User: An arginine on a helix of the target, shikimate kinase from Alphaproteobacteria, hydrogen-bonds to this nanobody's CDR1 backbone. How should I read changes to their interface?

Target: MDKNIKASFDKSDGNSGETPDFVPDQPIVLVGLMGVGKTTVGRRLAKRLGLGFVDADEEIEQAAGLTVEEIFSRFGEDYFRDGERRVIARLMEGERQIIATGGGAFMNDETRALILEKAISIWLDADLETLVKRVARRNTRPLLKTGDPAKILAELAAVRNPVYATAHIHVTGNDSPHEITVEKIIEALQR

Starting nanobody: QLQLQESGPGLVKPSETLSLTCTVSGGSINSSYYLWSWIRQPPGKGLEWIGHIFFTGSTDYNPSLKNRVTISVDTSKNQFSLKLSSVTAADTAVYYCARINLRFLKIDSRGQGTLVTVSS

Predicted structure:
Amino acid sequence: MDKNIKASFDKSDGNSGETPDFVPDQPIVLVGLMGVGKTTVGRRLAKRLGLGFVDADEEIEQAAGLTVEEIFSRFGEDYFRDGERRVIARLMEGERQIIATGGGAFMNDETRALILEKAISIWLDADLETLVKRVARRNTRPLLKTGDPAKILAELAAVRNPVYATAHIHVTGNDSPHEITVEKIIEALQR
Amino acid sequence: QLQLQESGPGLVKPSETLSLTCTVSGGSINSSYYLWSWIRQPPGKGLEWIGHIFFTGSTDYNPSLKNRVTISVDTSKNQFSLKLSSVTAADTAVYYCARINLRFLKIDSRGQGTLVTVSS
């Protein structure tokens, strides 16, 4: 009965800025520091574009039958990074989807090269003050209890942001709602 | 396998400087994935964080110790070091070096520890 209504509602139902005829040819890979909201933004972007969403760390855990921490403990960093690269490569060759990655994935030279070659990479960034606020609200992290979280995040950003800057698209979310970040991503994808 | 090994004098006189080195083997200290930390445990008490260093040389210290502590890194030797000046008997403790994994935000490797006694 309502086939035409669904097409019309895709344009109007909570997504008045939606462009439903845009579908990228390549998978989309989100990179960036912890606390920038890659998973939340990724899920919302996937919903807006009618694509699937996967978190690479969850996929790594599923493939291994172990948590990421257990993989590190039993097999070490080199094993984890090699497995991470293989899982991300597989995810990029599968269905068109949004792939959220852990903060360290793009730091690996081989994984970064694959992402740059086979996907649209998006660096989700936020200014330091925003990152500190978001990390401080989650005071469950042991690192925050053993040092100045602003200094830790500043050091991490100083080392990693030049690498994240090699991503194809850069989007800053700051202290705005994640839906605003999703709108910025959609605008950047249309260029 | 990653291993961390503390080395340095086990006895230090009051008012002098305690100096320790942590040698890292089985992995590189030159990494954006980790922080390198010193912690200590005084006899019969809990663990106390002293400070940490990033491979770039950037440090953060326990505020109660920051006027007396220096942590440094030597990436060419795969080592990082602790200096604690003006020691007193209160600085007697087992000292550990440790690696903090920034993915998990916790210590994922620690040395066996070395006792440092401050005594005349």

Model: As predictions: every structure and outcome is computed, and none is confirmed by experiment. Each variant is built on and compared with the running best. Substitutions are always in the binder, and numbering is sequential along each chain.

User: What about arginine in place of Tyr34, tyrosine in place of His52 and glutamine in place of Leu105?

Model: The originals touch target Glu77, Ile152 and the Arg141/Leu143 pair, respectively. Predicted affinity decreases. Arginine forms a salt bridge with Glu77 and tyrosine adds target Gly147, but glutamine makes little contact. Lost leucine packing may contribute.

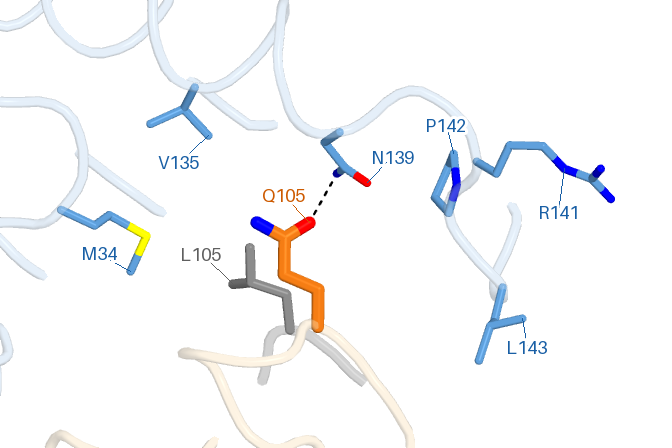
Glutamine (orange) in place of Leu105 (gray), with target Arg141 and Leu143 (blue). Dashes in these pictures mark polar contacts in a single prediction; the discussion ignores those that don't recur across predictions.

User: And tryptophan in place of Ser32, serine in place of Tyr33 and isoleucine in place of Phe54?

Model: Ser32's backbone bonds to target Arg160, Tyr33 lies against target Glu77, Arg81, Gly104 and Met107, and Phe54 covers target Glu155, Leu156 and Val159. Predicted binding is reduced. Tryptophan gains hydrophobic contacts and serine hydrogen bonds, perhaps too little to replace both original rings' packing.

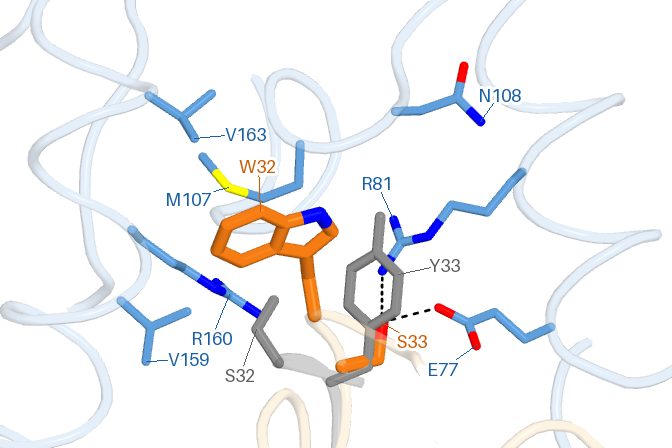
Tryptophan in place of Ser32 and serine in place of Tyr33, near target Glu77 and Met107.

User: Arginine in place of both Tyr34 and Phe104?

Model: Tyr34 bonds to target Glu77, while Phe104 in CDR3 rests on target Val68, Glu69 and Phe72. Predicted affinity is far lower. The complex cannot be placed reliably, so contacts offer no explanation.

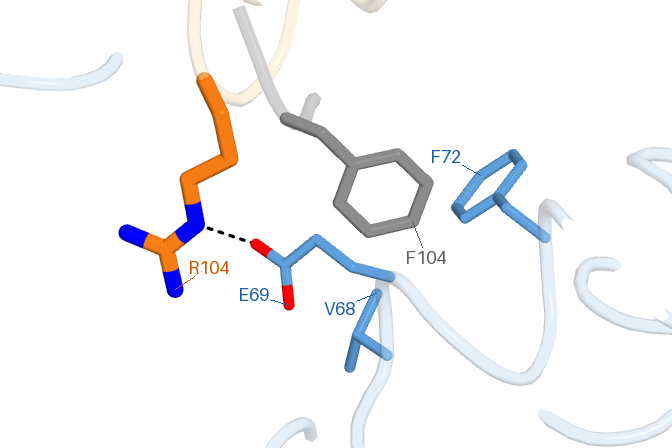
Arginine in place of Phe104, with target Val68, Glu69 and Phe72.

User: Aspartate in place of Leu105 and tyrosine in place of Lys106?

Model: Leu105 touches target Arg141 and Leu143; Lys106 pairs with target Glu69. This variant is inferior by the score. Aspartate bridges to Arg141 and tyrosine hydrogen-bonds to Glu69, apparently a poor trade for the original packing and charge pair.

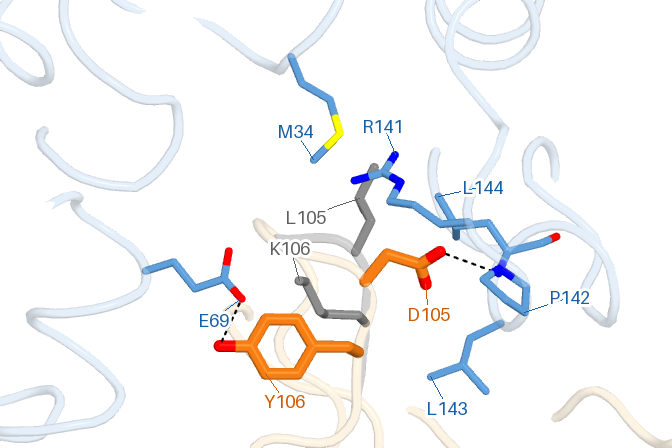
Aspartate in place of Leu105 and tyrosine in place of Lys106, near target Arg141 and Glu69.

User: Methionine in place of Phe54, leucine in place of Phe55 and glutamine in place of Asn101?

Model: Both CDR2 rings touch target Val159; Asn101 grazes target Phe72. Predicted binding is essentially unchanged. The Val159 packing disappears, possibly offset by glutamine's bond to target Glu77.

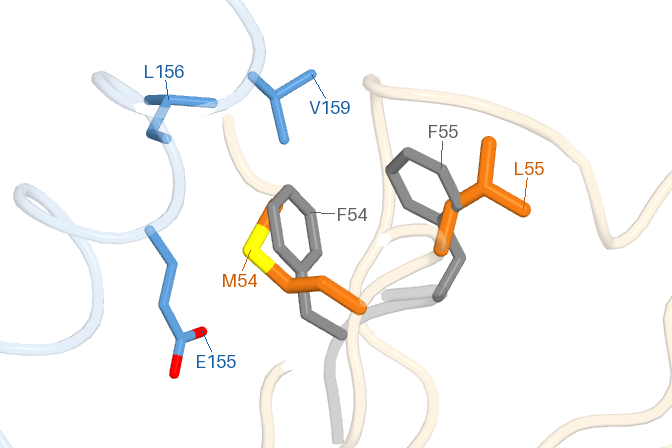
Methionine in place of Phe54 and leucine in place of Phe55, with target Val159.

User: Aspartate in place of Ser32, threonine in place of Ile100 and glutamate in place of Arg103?

Model: Ser32 bonds to target Arg160, Ile100 lacks a stable partner, and Arg103 contacts target Asp57 and Val68. Predicted affinity is similar. A salt bridge forms with Arg160 while the one with Asp57 vanishes, so the effects may cancel.

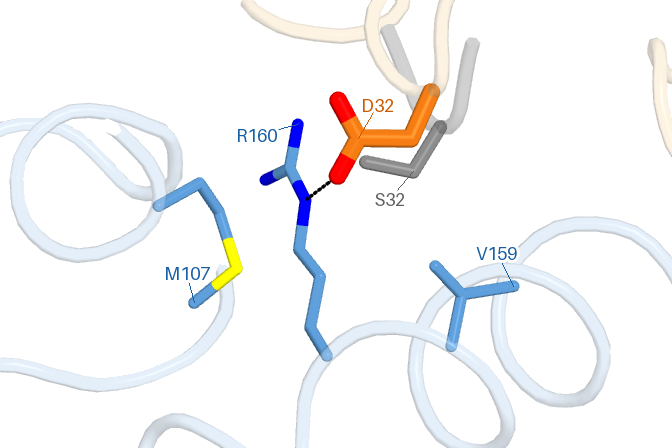
Aspartate in place of Ser32, near target Val159 and Arg160.

User: Aspartate in place of Thr59, phenylalanine in place of Asp60 and methionine in place of Leu105?

Model: The first two bond to target Lys151 and Asp148; Leu105 touches target Arg141 and Leu143. Predicted binding is about unchanged. Aspartate and methionine make little contact, but phenylalanine's packing against target Lys151, Ile152 and Glu155 may compensate.

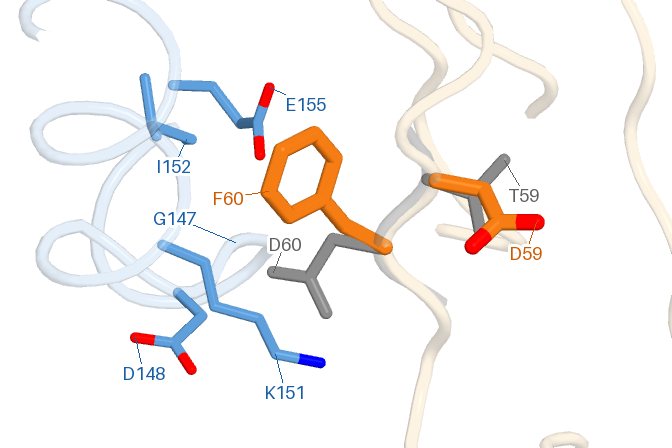
Aspartate in place of Thr59 and phenylalanine in place of Asp60, near target Lys151.

User: Lysine in place of Tyr34, alone?

Model: Tyr34 hydrogen-bonds to target Glu77. Predicted affinity stays level. Lysine makes a salt bridge there, but neighboring CDR1 hydrogen bonds disappear, perhaps erasing any benefit.

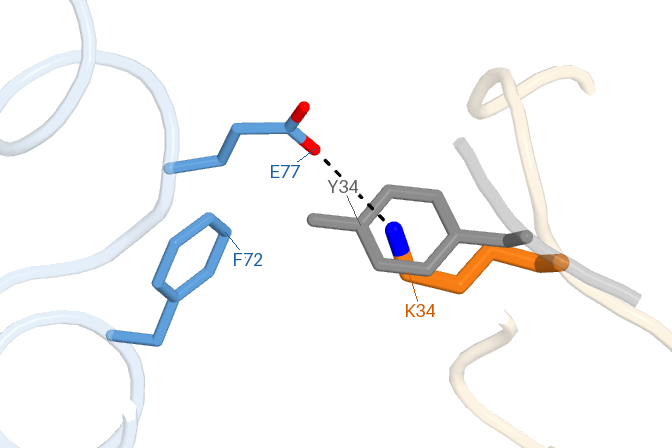
Lysine in place of Tyr34, near target Phe72 and Glu77.

User: Asparagine in place of Tyr33 and valine in place of Ile100?

Model: Tyr33 sits among target Glu77, Arg81, Gly104 and Met107; Ile100 has no lasting contact. Predicted affinity increases, and both substitutions enter the running best. Asparagine hydrogen-bonds to target Glu77, Arg81 and Arg160, while valine finds no partner. A compact amide plausibly suits this charged patch, though neither substitution is isolated.

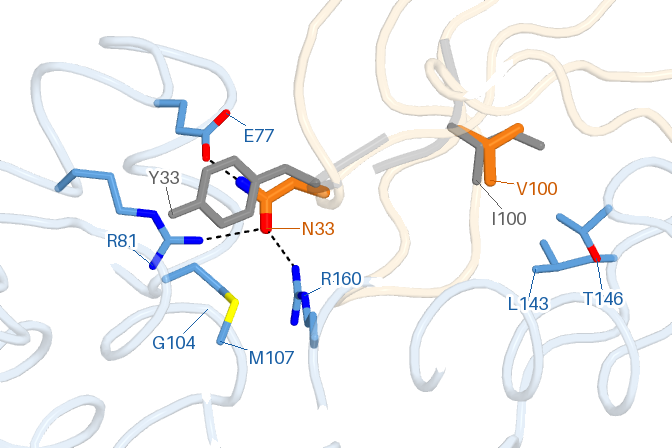
Asparagine in place of Tyr33 and valine in place of Ile100, with target Glu77, Arg81 and Thr146.

User: Phenylalanine in place of Asn33 and aspartate in place of Ser58?

Model: Asn33 holds that polar network, and Ser58 bonds to target Glu155. Predicted binding is reduced. Phenylalanine packs without those bonds, and aspartate puts negative charge beside Glu155. Either could be responsible.

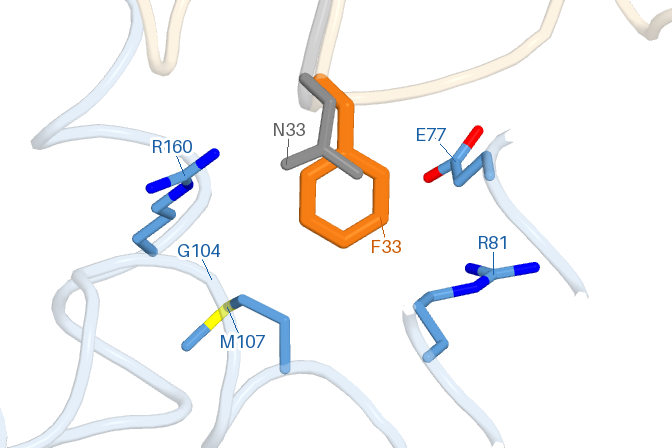
Phenylalanine in place of Asn33, near target Glu77 and Arg81.

User: Aspartate in place of Ser32, by itself?

Model: Ser32 now bonds to target Arg160 through both backbone and side chain. The variant is superior by the score and becomes the running best. Aspartate's salt bridge with Arg160 seems to outweigh its closeness to target Glu77 and the loss of some binder Asn33 bonds.

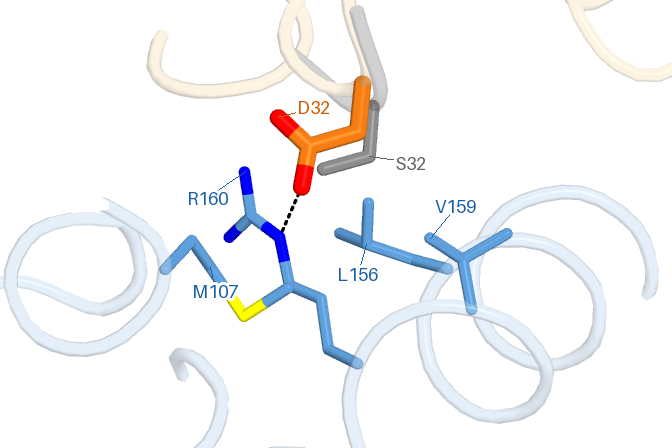
Aspartate in place of Ser32, near target Met107 and Arg160.

User: Threonine in place of Ser31, proline in place of Arg103 and leucine in place of Phe104?

Model: Ser31 bonds to target Glu77, Arg103 pairs with target Asp57, and Phe104 covers target Val68, Glu69 and Phe72. Predicted affinity is lower. Threonine keeps its bond, but proline loses the salt bridge and leucine retains only Glu69, suggesting that sparser CDR3 contact is costly.

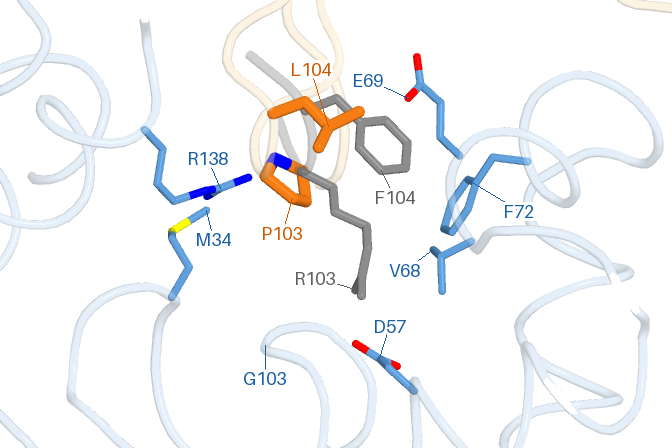
Proline in place of Arg103 and leucine in place of Phe104, with target Asp57 and Phe72.

User: Methionine in place of Asp32 and asparagine in place of His52?

Model: Asp32 pairs with target Arg160; His52 touches target Ile152. Predicted affinity decreases sharply. Methionine settles against target Met107 and Val159, and asparagine bonds to target Thr146's backbone. Losing Arg160 is a likely cause.

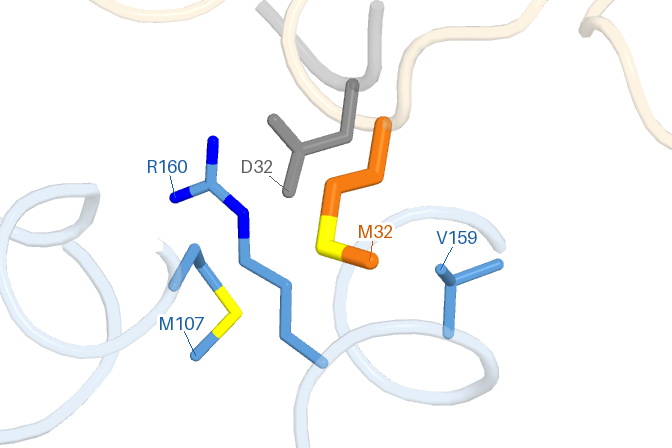
Methionine in place of Asp32, with target Met107, Val159 and Arg160.

User: Phenylalanine in place of Tyr34, leucine in place of Val100 and methionine in place of Leu105?

Model: Tyr34 now only brushes target Phe72 and Glu77, Val100 touches target Thr146, and Leu105 skims target Val135 and nearby loop residues. Predicted binding is improved, and all three join the running best. Phenylalanine packs against Phe72 and Glu77, leucine keeps Thr146, and methionine engages target Val135 and Ile152. Together they probably fit more snugly.

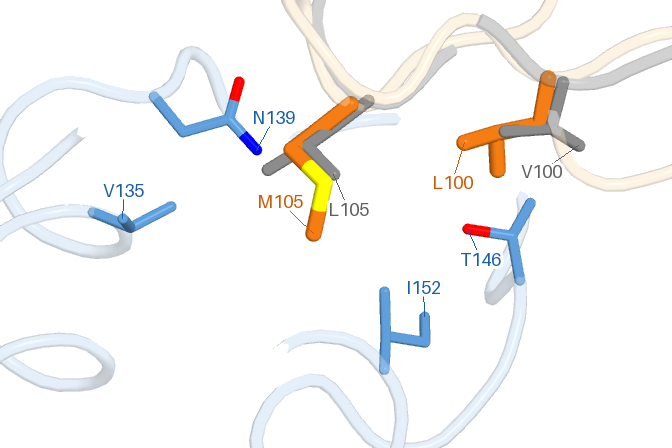
Leucine in place of Val100 and methionine in place of Leu105, near target Thr146 and Val135.

User: Tyrosine in place of Arg103?

Model: Arg103 pairs with target Asp57 and touches target Val68. Predicted binding is roughly unchanged, so arginine stays. Tyrosine hydrogen-bonds to Asp57 and adds packing against target Phe72, apparently making up for the charge.

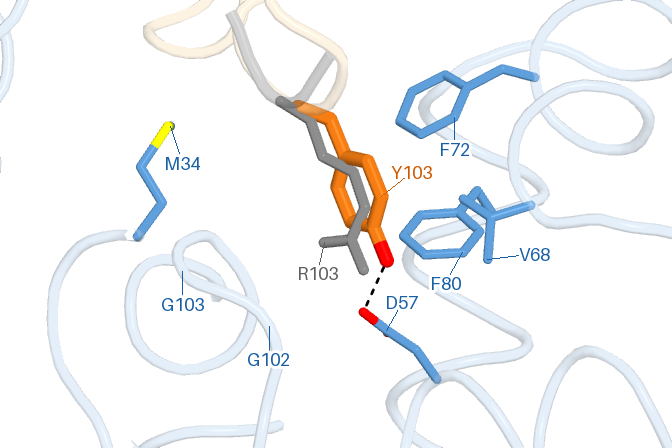
Tyrosine in place of Arg103, near target Asp57, Val68 and Phe72.

User: Isoleucine in place of Asp32?

Model: Asp32 holds target Arg160 by a salt bridge and a backbone bond. This variant is far inferior by the score. Isoleucine trades both for packing against target Met107 and Val159, suggesting that hydrophobic contact cannot replace them.

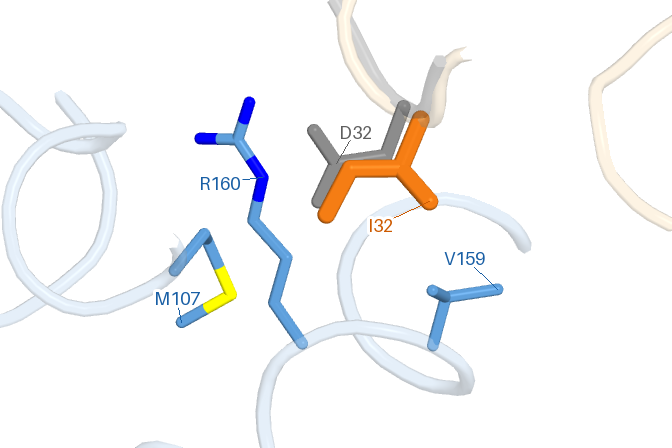
Isoleucine in place of Asp32, with target Met107, Val159 and Arg160.

User: Which design is best overall?

Model: The one carrying Asp32, Asn33, Phe34, Leu100 and Met105. Its predicted affinity is far higher than the start's, and its interface is confidently modelled.

Final nanobody: QLQLQESGPGLVKPSETLSLTCTVSGGSINSDNFLWSWIRQPPGKGLEWIGHIFFTGSTDYNPSLKNRVTISVDTSKNQFSLKLSSVTAADTAVYYCARLNLRFMKIDSRGQGTLVTVSS

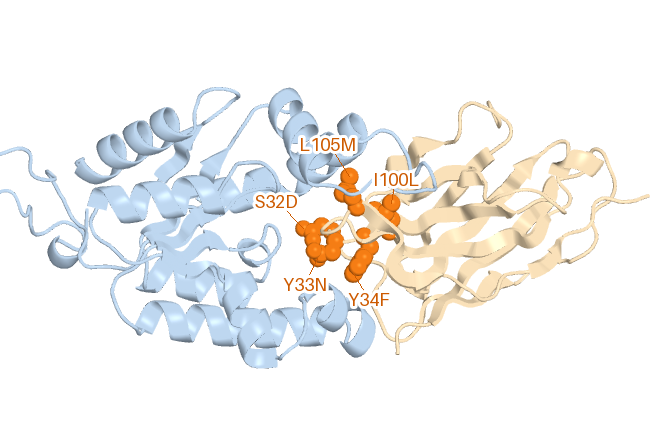
The final complex, with the target pale blue, the binder pale orange and substituted side chains as orange spheres.

User: What does this target want from a binder?

Model: The predictions most clearly favor aspartate at binder position 32, facing target Arg160. With evidence only from combined substitutions, they also favor a small amide at 33, beside target Arg81, and hydrophobic side chains at 34, 100 and 105.

The favored design keeps binder Phe104 against target Val68 and Phe72, binder Lys106 paired with target Glu69, and CDR2 along the target helix from Lys151 to Val159. Binder position 103 accepts arginine or tyrosine opposite target Asp57.

The predictions argue against a hydrophobic residue at binder position 32 and, less certainly, against a ring at 33, an acid at 58 or giving up the ring at 104.